Researcher: The target is a bacterial YXWGXW repeat-containing protein.

Target sequence: MKKFIIAAGIAILLSGTSFDCTARTIYVVKRPPAVKVMVKPKRPFARAVWIPGYWAWRSKKFVWVSGFWTKPRPGHIWIPGHWVKKRQGWVWRAGHWKRI

Starting minibinder: MSKEEMVAEVERRMEELRQRARELGLEETVSTPLNAAQVMLDQLQDARPSKAEGIYEIIKEYLAEAEAILEEANEENQ

Predicted complex (target, then binder):
Amino acid sequence: MKKFIIAAGIAILLSGTSFDCTARTIYVVKRPPAVKVMVKPKRPFARAVWIPGYWAWRSKKFVWVSGFWTKPRPGHIWIPGHWVKKRQGWVWRAGHWKRI
Amino acid sequence: MSKEEMVAEVERRMEELRQRARELGLEETVSTPLNAAQVMLDQLQDARPSKAEGIYEIIKEYLAEAEAILEEANEENQ
């Protein structure tokens, strides 16, 4: 008798998930609060880039993460993160630098 | 289209979307894509003309996302 079925014969078909440990999309059913309207701190130098604040989903609640000024990245633009509305709930799309 | 024309068009569309959101009671729901659009608009204003169109296309994606939210809500109310 082949040993190949000992663990796999059941689990693969039952889960719809694999053991490849690929990161899963996290859907948040609760709607994110409105983005806070905040007075930006004074720009610290002429070409500083504003990274806006956002609501982070942590420990089953939304926590506000403050915005800040950062150095520009040559040849790049900041793509702000935001919550995307999907049928299953809300998904966070993290901000990132994009070459332009 | 000039950068100044792109900025003006983005501003017009954002105000229109905010107004529609107010009418539907969805200001909070559209606030995240519209805030993203505003951040990108600020960067468009600072951009070299040669880079402006690429930034403008990204802004239009955020505006389309806000519009889709409003259109879905309107369909559900039909």
């Amino acid at each position: 008798m082949k040993k190949f079925i000992i663990a796999a014969g059941i689990a693969i078909l039952l889960s719809g998930t694999s053991f490849d440990c690929t990161a899963r999309t996290i859907y948040v059913v609760k709607r994110p609060p409105a983005v806070k309207v905040m007075v930006k701190p004074k720009r610290p130098f002429a070409r500083a880039v504003w990274i806006p604040g956002y609501w982070a989903w942590r420990s089953k609640k939304f926590v506000w993460v403050s915005g800040f000024w950062t150095k520009p990245r040559p040849g790049h633009i900041w793509i702000p993160g935001h919550w995307v509305k999907k049928r299953q709930g809300w998904v966070w799309r993290a901000g990132h630098w994009k070459r332009i | 289209m000039s950068k100044e024309e792109m900025v003006a068009e983005v501003e017009r569309r954002m105000e229109e979307l905010r107004q529609r959101a107010r009418e539907l009671g969805l200001e909070e729901t559209v606030s995240t894509p519209l805030n993203a659009a505003q951040v990108m608009l600020d960067q468009l204003q600072d951009a070299r003309p040669s880079k402006a169109e690429g930034i403008y296309e990204i802004i239009k994606e955020y505006l389309a996302e806000a519009e889709a939210i409003l259109e879905e809500a309107n369909e559900e109310n039909q």

Modeller: Every structure and outcome here is a computed view of the interface, not a laboratory measurement.

Researcher: With the starting binder as the reference, say whether I to F at position 58 raises binding.

Modeller: It doesn't; it sharply lowers predicted binding. I58, on the binder's helix 3, rests against the target's I79 and K98. Phenylalanine keeps those partners, so the contacts don't explain the loss. Its larger, rigid ring may fit the space poorly.

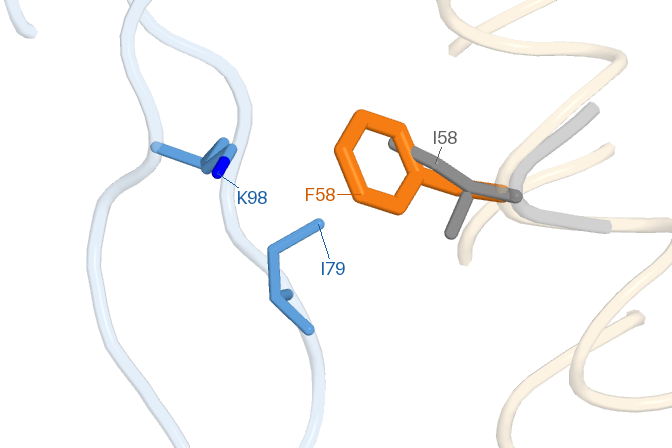
I to F at position 58 beside target I79 and K98, with the old side chain gray, the new one orange and target residues blue. Only one of the repeated predictions is pictured each time, with dashes for its possible hydrogen bonds; the discussion ignores those that don't recur across predictions.

Researcher: If we change K to F at position 51 and E to V at position 65, do we lose affinity?

Modeller: Yes, predicted affinity falls steeply. On helix 3, binder K51 touches target I100 and hydrogen-bonds to its backbone, while binder E65 hydrogen-bonds to target H82 and lies against V84. Neither new side chain can form such bonds, but the design has no reliable placement on the target, and neither change can be blamed alone.

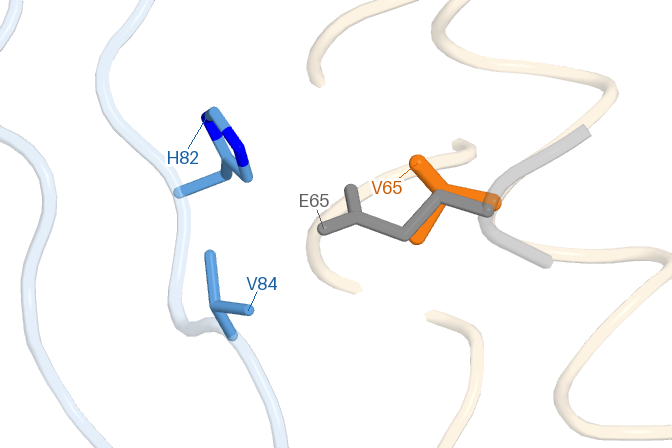
E to V at position 65, with target H82 and V84.

Researcher: With Q to L at position 43, does the design bind less or more avidly than the reference?

Modeller: Much less avidly, in the prediction. Binder Q43, on helix 2, sits against target I77 and W78 and hydrogen-bonds to the backbone of W78. Leucine has no polar group to offer that strand, which may matter, though its own contacts can't be modelled with confidence.

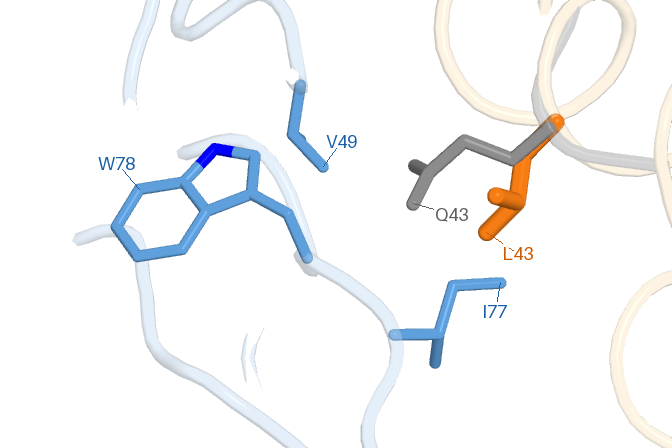
Q to L at position 43, laid onto the earlier design's pose, with target V49, I77 and W78.

Researcher: Does E to N at position 65 make this binder stickier?

Modeller: No, it is predicted to be far less sticky. Asparagine is shorter than glutamate and uncharged, so it may fail to preserve the hydrogen bond to target H82 and the contact with V84. No dependable binding arrangement emerges to check that against.

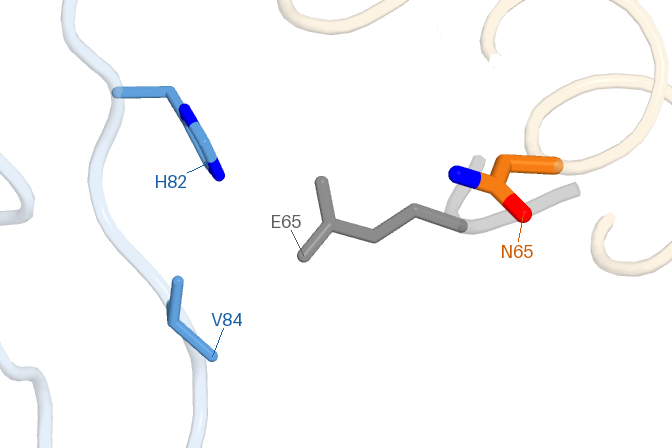
E to N at position 65, with target H82 and V84.

Researcher: D to S at position 42 with I to V at position 55: good idea or bad idea for binding?

Modeller: Bad idea by the prediction; binding drops a long way. On helix 2, binder D42 forms a salt bridge with target K40, whereas serine finds no lasting partner. On helix 3, binder I55 touches target I77 and I100, and the smaller valine reaches only I77. Elsewhere, binder T29 gains a hydrogen bond to target R31, and binder E72 loses its salt bridge with target K85. The effects of the changes can't be separated.

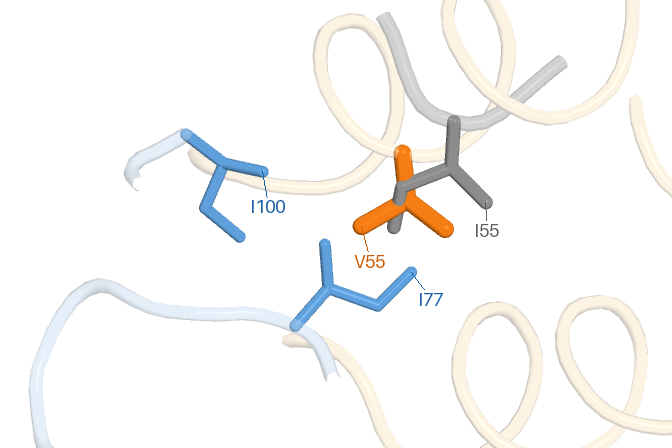
I to V at position 55, with target I77 and I100.

Researcher: Say whether S to A at position 31 with E to K at position 65 raises binding.

Modeller: It doesn't; predicted binding is roughly flat. Binder S31, on helix 2, touches target A34 and hydrogen-bonds to the backbone of V35. Neither the new alanine nor the lysine engages the target consistently. The binder shifts: its T32 meets target H82 and its Q43 meets target V49, while contacts with target A34, W90 and the backbone of W83 are lost. That rearrangement may compensate, so E65 is not always essential. The reference stays.

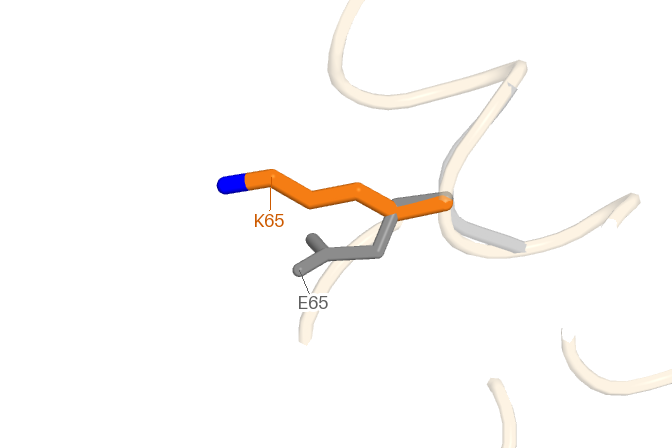
E to K at position 65, with the old binder laid onto the new pose and no target residue near enough to draw.

Researcher: If we pair E to K at position 65 with E to Y at position 72, do we lose affinity?

Modeller: Yes, modelled affinity falls heavily. Helix 3 gives up the glutamates that bond to target H82 and pair with target K85, and the binder can't be placed reliably. The same lysine is tolerated in the previous design, so the accompanying change seems to matter, though the tyrosine isn't tested alone.

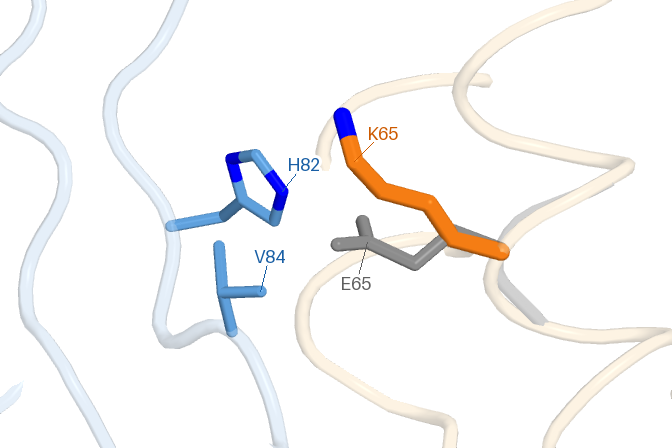
E to K at position 65, laid onto the earlier design's pose, with target H82 and V84.

Researcher: Does G to K at position 54 make the design bind less or more avidly?

Modeller: More avidly, as computed. This helix 3 glycine has no stable contact with the target, whereas lysine reaches target I100. Its long hydrocarbon stem can lie against a nonpolar side chain, and lysine also favors a helix more than glycine does; either could help. This design becomes the reference.

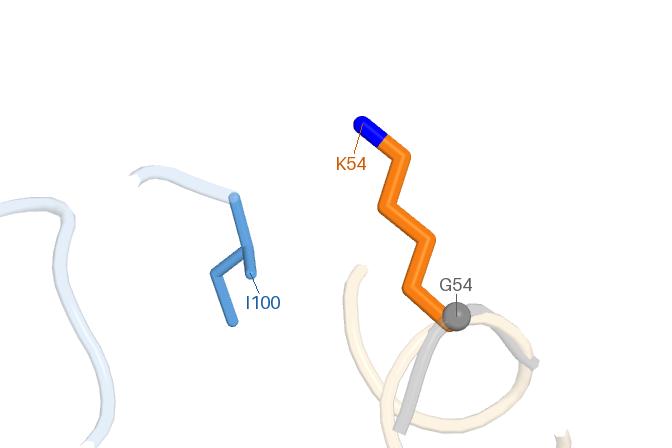
G to K at position 54, with target I100.

Researcher: Does Q to R at position 43 make this new reference stickier?

Modeller: No, far less sticky in the prediction. Glutamine touches target W78 and hydrogen-bonds to its backbone, while arginine leans on target I77 instead. New contacts appear with target R31, H82 and W90, but binder E28 loses its salt bridge to target R31, binder S31 leaves target A34, and binder T32 loses its bond to the target's W83 backbone. Together with the leucine result, this suggests that a neutral amide suits the site.

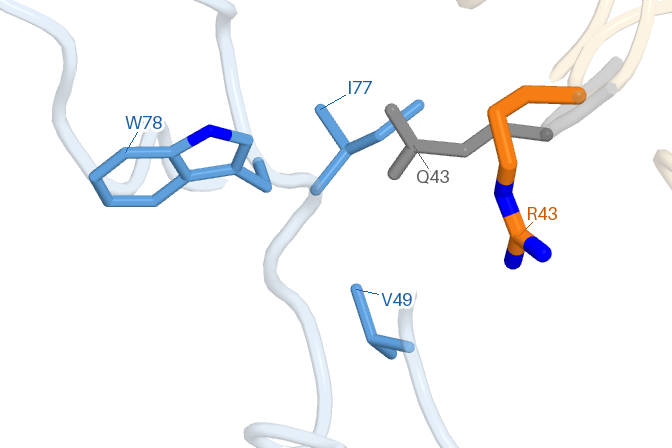
Q to R at position 43, with target V49, I77 and W78.

Researcher: E to K at position 28: good idea or bad idea?

Modeller: Neither, really. Predicted binding holds steady. This helix 2 position loses its salt bridge with target R31, but lysine still lies against R31 and A34. The charge pairing apparently adds little. The reference keeps E28.

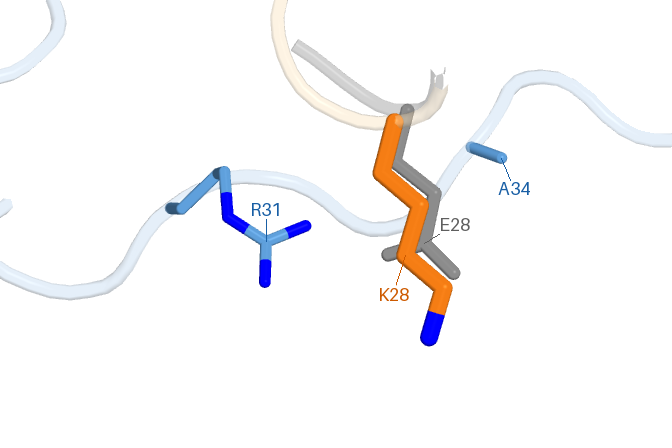
E to K at position 28, with target R31 and A34.

Researcher: Say whether I to N at position 58 with E to D at position 65 raises binding.

Modeller: It doesn't; it greatly lowers computed binding. Asparagine puts a polar group where isoleucine meets target I79 and K98, and aspartate keeps the charge but shortens the reach toward target H82. Either could hurt, and without a trustworthy model of this complex the cause stays open.

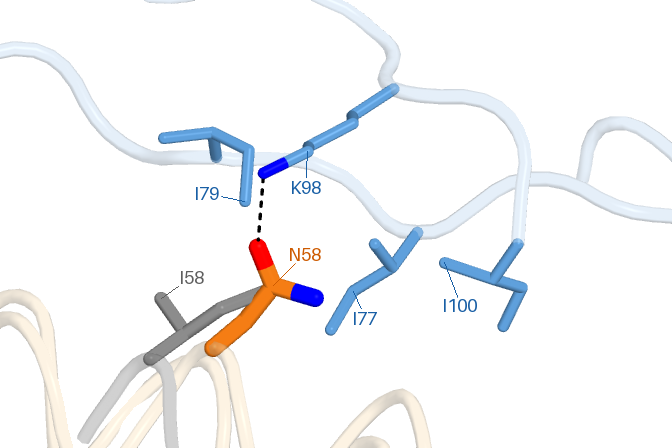
I to N at position 58, with target I77, I79, K98 and I100.

Researcher: If we change T to Q at position 32, do we lose affinity?

Modeller: No, we are predicted to gain it. On helix 2, threonine touches target W83 and hydrogen-bonds to its backbone. Glutamine still touches W83, adds target P32 and W90, and bonds to the backbone of target P33 instead. Its length seems to let it span the target's loop and strand tryptophans. Binder A36 also meets target H82, although binder E28 and S31 leave target A34, and S31 loses its bond to target V35. This is the new reference, with K54 retained.

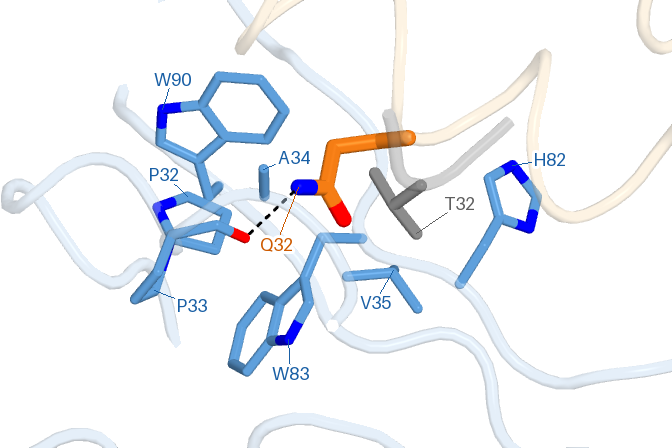
T to Q at position 32, with target residues including P32, P33, W83 and W90.

Researcher: With N to A at position 35 and V to Y at position 39, is binding less or more avid?

Modeller: More avid, by the prediction. Both sit on helix 2. Alanine keeps asparagine's contact with target V35. Tyrosine keeps valine's contacts with target P52 and P80, adds W50 and W78, and hydrogen-bonds to the backbone of W50. A ring tipped with a hydroxyl plausibly suits this patch of prolines and tryptophans, but the gain belongs to the pair of changes. Binder Q43 loses its bond to the target's W78 backbone, so that bond seems dispensable here. Both changes join the reference.

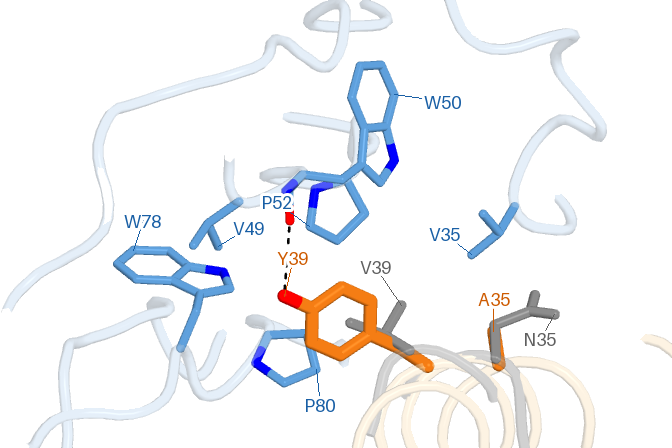
V to Y at position 39 and N to A at position 35, with target V35, V49, W50, P52, W78 and P80.

Researcher: Does I to L at position 58 make the binder stickier?

Modeller: No, it is modelled as about equally sticky. Leucine stays against target K98 but loses I79. A nonpolar side chain of the same size appears to be enough, even without that contact. The reference keeps I58.

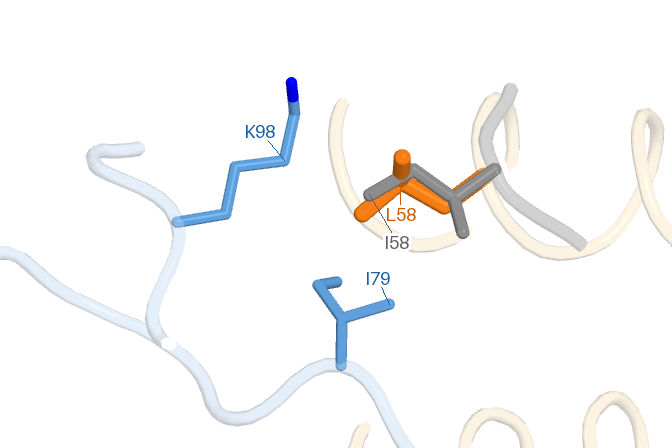
I to L at position 58, with target I79 and K98.

Researcher: K to H at position 51: good or bad for binding?

Modeller: Neither; expected binding stays about level. Histidine still touches target I100 but lacks lysine's hydrogen bond to its backbone, suggesting that the bond contributes little here. The change isn't carried forward.

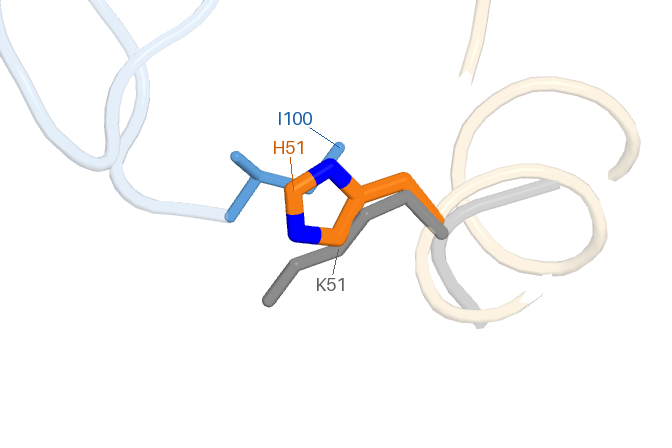
K to H at position 51, with target I100.

Researcher: Say whether E to K at position 28 raises binding in the current reference.

Modeller: It doesn't; predicted binding is again about flat. Lysine still touches target R31, with neighboring positive charges replacing the salt bridge. Even that has little apparent cost, perhaps because these flexible side chains can turn their charges toward water. E28 stays.

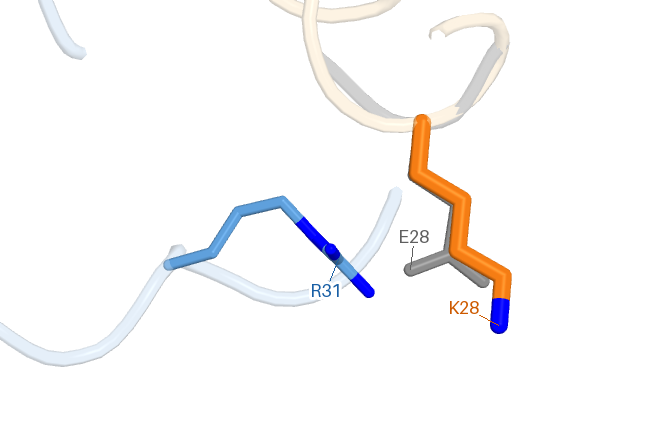
E to K at position 28, with target R31.

Researcher: Which design is best overall?

Modeller: The one with T to Q at position 32, N to A at position 35, V to Y at position 39 and G to K at position 54. It is predicted to bind far better than the start, with a confidently modelled interface.

Final sequence: MSKEEMVAEVERRMEELRQRARELGLEETVSQPLAAAQYMLDQLQDARPSKAEKIYEIIKEYLAEAEAILEEANEENQ

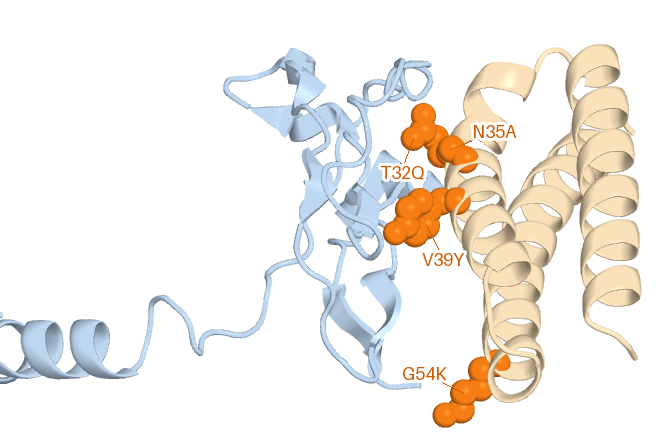
The whole final complex, with the target pale blue, the binder pale orange and side chains that differ from the start as orange spheres.

Researcher: What does this target want from a binder?

Modeller: The predictions favor helices 2 and 3 covering the target's tryptophans, prolines and isoleucines, with polar tips reaching its backbone. On helix 2, they favor glutamine at 32 against target P32, W83 and W90, and tyrosine at 39, together with alanine at 35, for the patch around target W50 and W78. Glutamine is preferred at 43. Binder M40 covers target I77, I79 and P80, though it is never varied.

On helix 3, they favor lysine over glycine at 54 beside target I100, isoleucine or leucine at 58, and glutamate at 65 as the safest partner for target H82. Binder I55 and Y62 add packing against target I77 and H82 respectively. The binder tolerates histidine at 51, as it does charge reversal at 28 on helix 2.

The predictions argue against leucine or arginine at 43, phenylalanine at 58, asparagine at 65, and trimming 42 and 55 together. Paired changes that replace E65 also fare badly, except for lysine there with alanine at 31, where the binder shifts position.